Student: The target is a DUF2147 domain-containing protein from Roseivirga.

Target sequence: MKATFGFGTIFVLSIPNSEIMKAVLTLLFGIIMLLPQEVDKGDVIGNWEGKIEAPGVDLKIVFHITYLNKELGATMDSPSQDAFGLKMDEVKYTEQGLEMTIKQYNGTFKGKAKDGKIIGKWTQGGQTFDLNLTRIKRTGTS

Starting minibinder: MSELKFLGMDGNLYVLRKIGDNKYELKRYNPETKELEILGTYNLKTNTLEAANEDAKEIVPNFFLFEKNIKEAAKKIEKKEYKEKYLKQ

Folding the sequences together gives this model.
Amino acid sequence: MKATFGFGTIFVLSIPNSEIMKAVLTLLFGIIMLLPQEVDKGDVIGNWEGKIEAPGVDLKIVFHITYLNKELGATMDSPSQDAFGLKMDEVKYTEQGLEMTIKQYNGTFKGKAKDGKIIGKWTQGGQTFDLNLTRIKRTGTS
Amino acid sequence: MSELKFLGMDGNLYVLRKIGDNKYELKRYNPETKELEILGTYNLKTNTLEAANEDAKEIVPNFFLFEKNIKEAAKKIEKKEYKEKYLKQ
Repeated sequence: MKATFGFGTIFVLSIPNSEIMKAVLTLLFGIIMLLPQEVDKGDVIGNWEGKIEAPGVDLKIVFHITYLNKELGATMDSPSQDAFGLKMDEVKYTEQGLEMTIKQYNGTFKGKAKDGKIIGKWTQGGQTFDLNLTRIKRTGTS
Repeated sequence: MSELKFLGMDGNLYVLRKIGDNKYELKRYNPETKELEILGTYNLKTNTLEAANEDAKEIVPNFFLFEKNIKEAAKKIEKKEYKEKYLKQ
């Protein structure tokens, strides 16, 4: 059976149900193969520190990124602001990079992970700041 | 004198510094000049901000949009001072 396809035209209705099911499954498989490959979450899991810098104003930022129950999560500390344990509302890591959002402050981090660093920016209230993160390492024996 | 630096909900960088009982100097970073500019004096008891100059007066009417940040910063300064004064390490 041959389907004819025109501009804005629906697929031919003469296709049997079993052939429609096969076509749908083939299309879904092809769509799945086009999805971005899953990144290594180990690139971003852990404890990270950086600073938003301006003359006379340095704000230390710490992220604690976790992967639990197949879900990324994070908390944010800013000791300079006496703020600790702020839960990020959304944490995503894809080939497009790391994105973390906290709605309470209308704040968003976007950055790219490479070689133990995350080079990024913090946006809050329509203002954007450089925020580059380095991994915090434990000192001494655990 | 105790102070606290913070990023406001408006996206501006602030420094709040205690200058007396319930009185705090508020500065805002100006990215064009790259300097901290005095906006005014915050009073924690009255929850009011008195503008330092004519330019700052355009900002004071919007104070209520982010007053929670300034009030929180003042309370954090007080909490830090209490810990340092009355709690042993």

Tutor: Nothing here is measured in a lab: the structures and the effect of each change are computed predictions.

Student: The first round changes the binder's L to I at position 7 and L to M at position 13. What happens?

Tutor: The modelled interaction gets weaker, and no reliable pose emerges. In the starting design, our template, L7 on strand 1 hydrogen-bonds through its backbone to the target's Q81 and Q124 and rests against Q124 and F129. L13 on strand 2 meets the target's V57, L59 and F129. Both replacements are hydrophobic, so shape may matter, though either could be responsible.

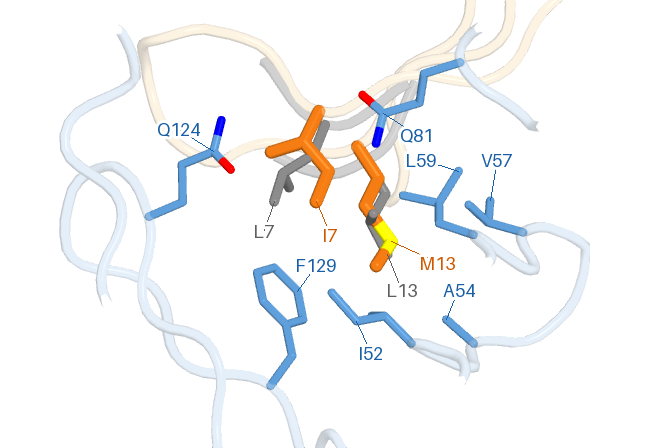
L to I at position 7 and L to M at position 13 near the target's V57, L59, Q81, Q124 and F129, with old side chains gray, new ones orange and target residues blue. Throughout, dashed lines are the polar contacts of just the one model drawn; a bond that most other predictions lack is treated as absent in the text.

Student: What about M to I at position 9?

Tutor: The modelled interaction holds steady. In this binder loop, methionine only grazes the target's Q104, Q124 and G125, while isoleucine settles against Y105. A hydrophobic side chain suits that ring, but brings no clear gain, so the template stays.

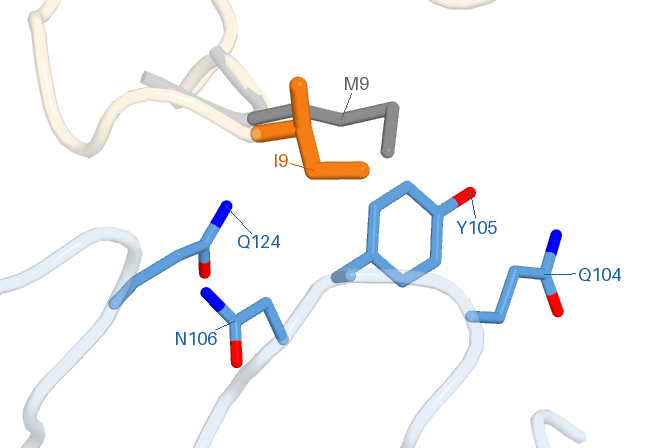
M to I at position 9, with the target's Q104, Y105 and Q124.

Student: And K to R at position 76?

Tutor: That weakens the modelled interaction. From the binder's helix 2, K76 hydrogen-bonds to the backbone of the target's Q81 and D82 and lies against D82. Arginine keeps the charge, yet the binder has no dependable placement. Its broader, flat tip may fit those backbone groups poorly.

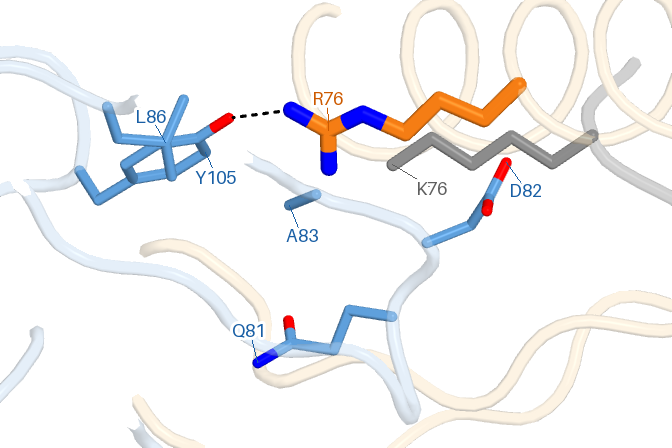
K to R at position 76, with the target's Q81, D82 and A83.

Student: Next come F to Y at position 6 and L to E at position 36.

Tutor: The modelled interaction is weaker, with the pose left uncertain. The binder's F6 leans on the target's Q81, and L36, on strand 4, covers the target's V57. A charged glutamate beside valine is a plausible cost, but tyrosine's added hydroxyl could matter too.

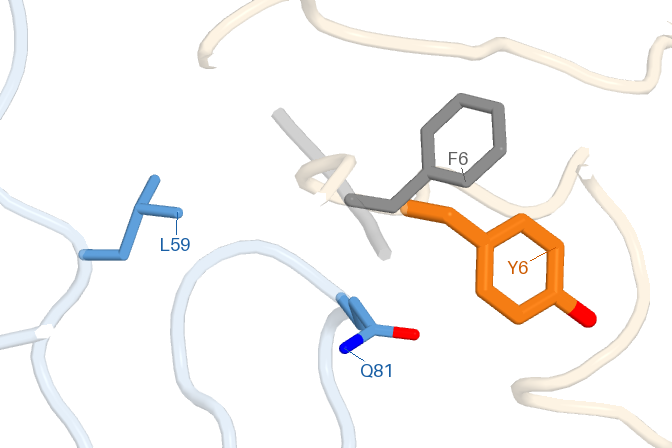
F to Y at position 6, with the target's L59 and Q81.

Student: Suppose we pair E to V at position 3 with M to I at position 9?

Tutor: The modelled interaction gets stronger, and this becomes the template. Neither residue at position 3 touches the target steadily, and I9 now only skims the target's Q124 and G125, so contacts don't explain the gain. Since I9 alone is neutral, V3 or the combination seems responsible. Valine generally favors strands and might steady strand 1.

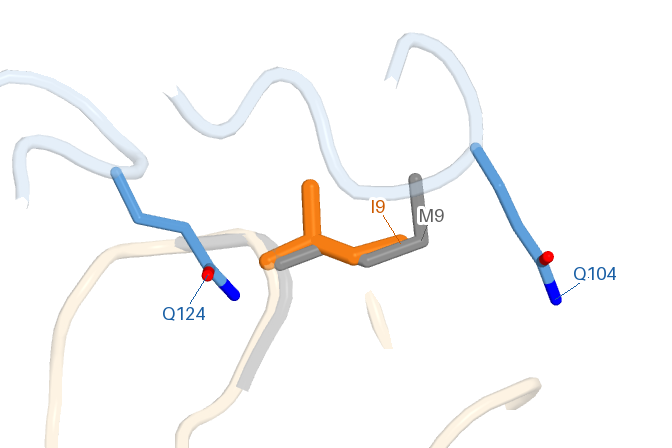
M to I at position 9, with the target's Q104 and Q124.

Student: How does F to I at position 6 fare?

Tutor: It leaves the modelled interaction about the same. The ring's contact with the target's Q81 gives way to light touches on L59 and Q81, while the binder's V15 picks up the target's V57. These may offset each other. The template keeps F6.

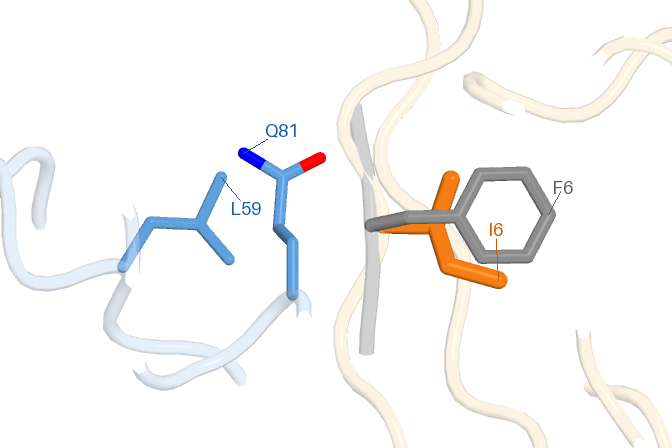
F to I at position 6, with the target's L59 and Q81.

Student: Now L to I at position 4, with G to A at position 11?

Tutor: The modelled interaction becomes much weaker, and no trustworthy pose remains. The binder's L4 sits against the target's Q81, while G11 on strand 2 brushes Q124, G125, Q127 and F129. A methyl group might crowd that approach, or isoleucine might fit Q81 less well; this round can't separate them.

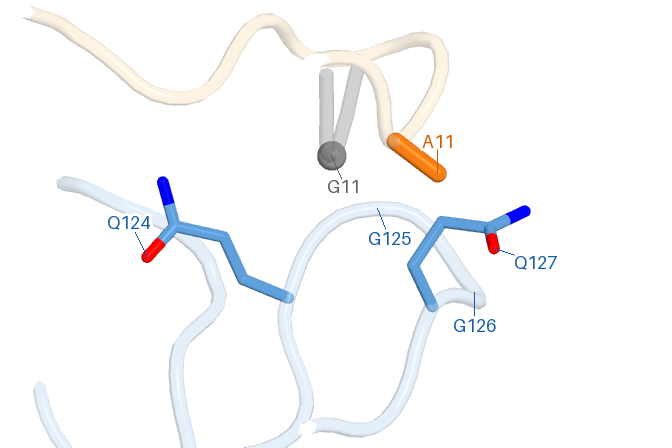
G to A at position 11, laid onto the earlier design's pose, with the target's Q124, G125, G126 and Q127.

Student: What of L to F at position 4 and L to V at position 7?

Tutor: Together they greatly weaken the modelled interaction, leaving the binder's placement unclear. Phenylalanine adds bulk where L4 meets the target's Q81, and valine shortens the side chain that reaches the target's Q124 and F129. Either could disturb how strand 1 sits.

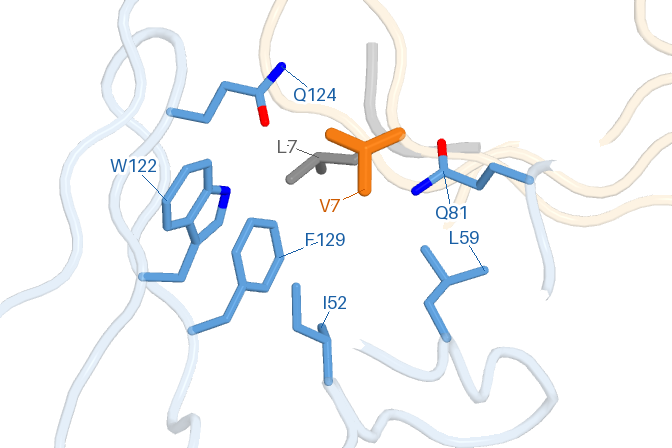
L to V at position 7, with the target's L59, Q81, Q124 and F129.

Student: Then L to Y at position 7, with D to I at position 10?

Tutor: A far weaker modelled interaction results, without a credible pose. Tyrosine may be too large for L7's place against the target's Q124 and F129. However, the binder also loses D10, a loop residue that only skirts the target's G125 and Q127 but may help shape the turn.

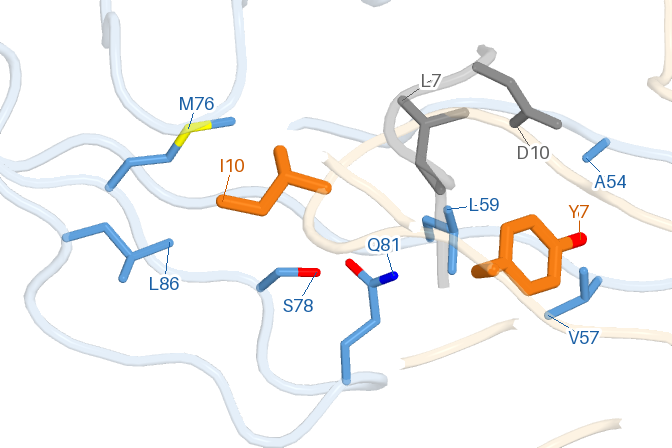
L to Y at position 7 and D to I at position 10, with target residues including V57, L59 and Q81.

Student: And K to A at position 5, with D to L at position 10?

Tutor: The modelled interaction weakens sharply, and the pose is unresolved. The binder's K5 lightly touches the target's G56, D58, L59, S80 and Q81. Alanine gives up its reach and its positive charge near D58, while leucine puts a hydrophobic group in the turn. Neither can be singled out.

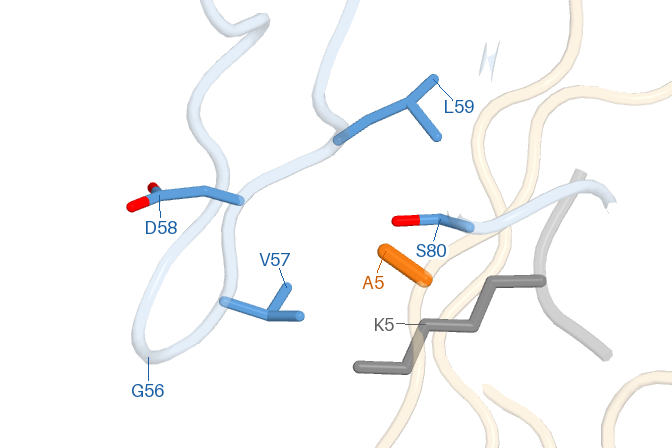
K to A at position 5, with the target's G56, D58, L59 and S80.

Student: What does N to D at position 69 do?

Tutor: It makes the modelled interaction much stronger, so D69 joins V3 and I9 in the template. This helix 2 position has no lasting target contact before or after. Elsewhere, the binder's I9 comes to rest on the target's Y105. The new charge may adjust the binder's own fold, but the contacts don't account for so large a gain.

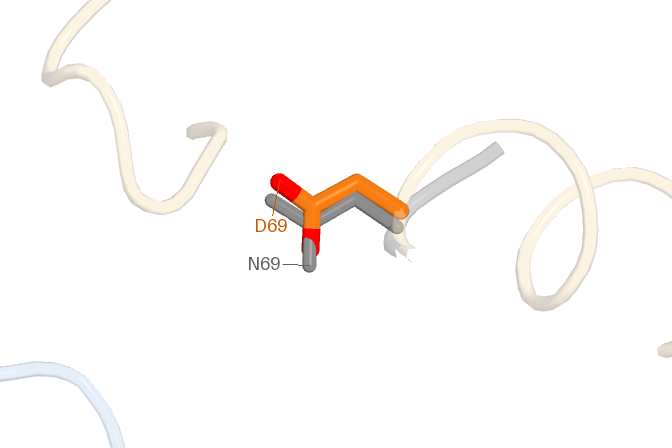
N to D at position 69, with no target residue close enough to be drawn.

Student: How about D to S at position 10 and L to I at position 36?

Tutor: The modelled interaction gets weaker. S10 stays at the fringe, as D10 does. Where L36 covers the target's G56 and V57, I36 keeps only G56. The binder's L7 gains the target's L59, but K76 loses its hydrogen bond to the D82 backbone. Those losses may outweigh the gain, though I can't assign the outcome to either change.

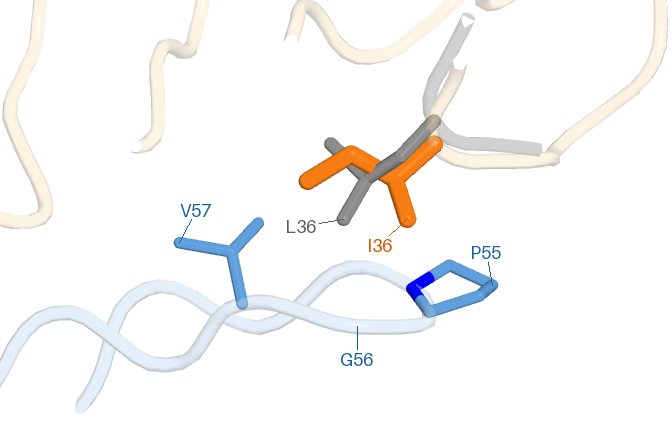
L to I at position 36, with the target's P55, G56 and V57.

Student: And I to G at position 9?

Tutor: We get a weaker modelled interaction. Glycine has no side chain to lay on the target's Y105 and merely brushes Q124 and G125. Since methionine and isoleucine do about equally well earlier, some hydrophobic bulk, or a less flexible loop, may be what counts.

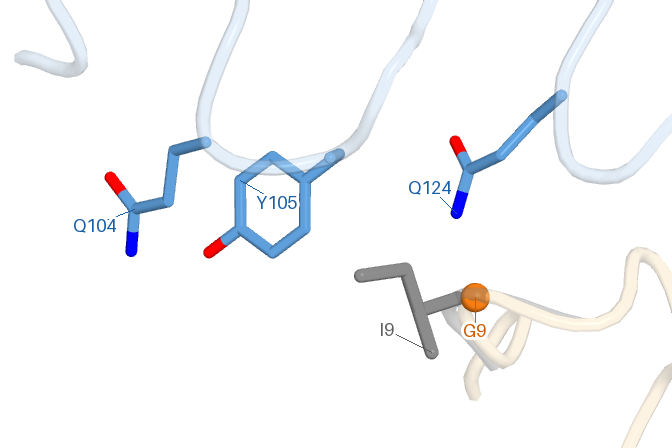
I to G at position 9, with the target's Q104, Y105 and Q124.

Student: What about F to I at position 6, on the current template?

Tutor: This time the modelled interaction strengthens, and I6 is carried forward. It touches the target's Q81 only faintly, less than F6 does, but its neighbors gain. The binder's L4 reaches the target's D82, and K5 lies along L59 and hydrogen-bonds to the D58 backbone. The smaller side chain may let strand 1 settle better. The same change is neutral before D69 arrives, so its value appears to depend on context.

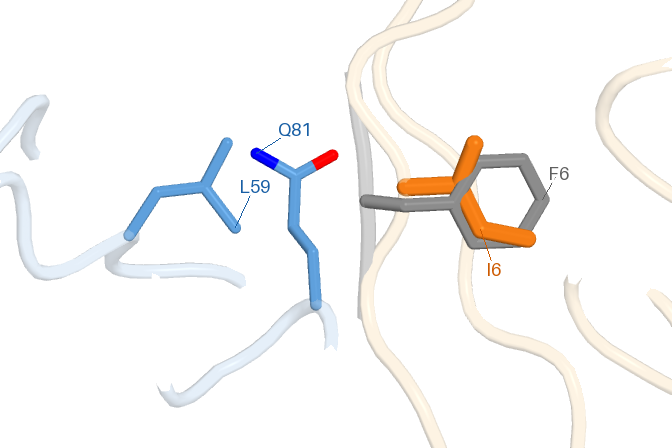
F to I at position 6, with the target's L59 and Q81.

Student: What happens with L to W at position 13?

Tutor: The modelled interaction is far weaker, and no convincing pose forms. The binder's L13 nestles against the target's V57, L59 and F129. Tryptophan suits that hydrophobic chemistry but is probably too bulky for the space.

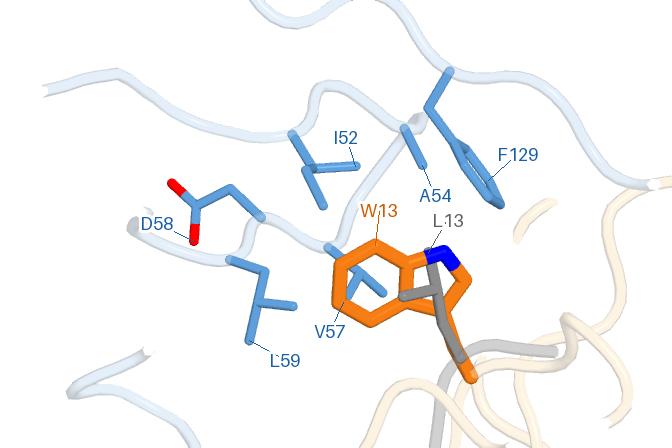
L to W at position 13, with the target's V57, L59 and F129.

Student: And L to V at position 13?

Tutor: That also makes the modelled interaction much weaker. V13 keeps the target's V57 and L59 but falls short of F129. The binder's V15 also loses the target's V57, and L36 loses G56. With both a larger and a smaller residue faring poorly, this patch seems to select for leucine's size and shape.

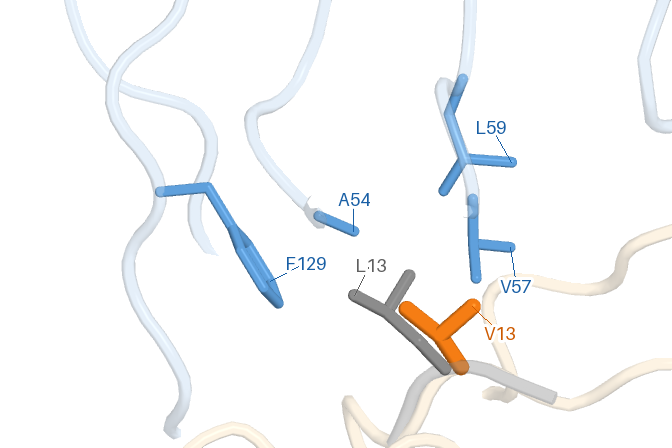
L to V at position 13, with the target's V57, L59 and F129.

Student: Which design comes out best overall?

Tutor: The one with E to V at position 3, F to I at position 6, M to I at position 9 and N to D at position 69. Its modelled interaction is much stronger than the starting design's, and its interface is confidently predicted.

Final minibinder: MSVLKILGIDGNLYVLRKIGDNKYELKRYNPETKELEILGTYNLKTNTLEAANEDAKEIVPNFFLFEKDIKEAAKKIEKKEYKEKYLKQ

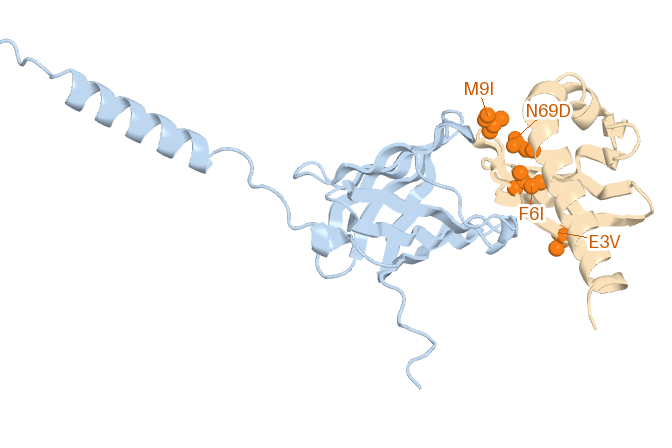
The whole final complex, with the target pale blue, the binder pale orange and side chains that differ from the start as orange spheres.

Student: So what does this target want from a binder?

Tutor: The predictions favor a strand whose backbone hydrogen-bonds to the target: K5 to S80, L7 to Q81 and Q124, and G8 to Q124. They favor hydrophobic cover for the target's V57, L59 and F129, with leucine at binder position 13, supported by L7, V15 and L36, while Y29 covers the target's A54, P55 and V57. Lysines at binder positions 5 and 76 reach the target's backbone at D58 and at Q81 and D82, respectively. L4 also rests on that Q81 and D82 pair, and I9 on the target's Y105.

The predictions also favor I6 in the final context, along with D69 and possibly V3, although those two make no steady target contact. They argue against tryptophan or valine at position 13, arginine at 76 and glycine at 9. Changes at positions 4, 5, 7, 10, 11 and 36 fare poorly too, but are only tested in pairs, so those warnings are less certain.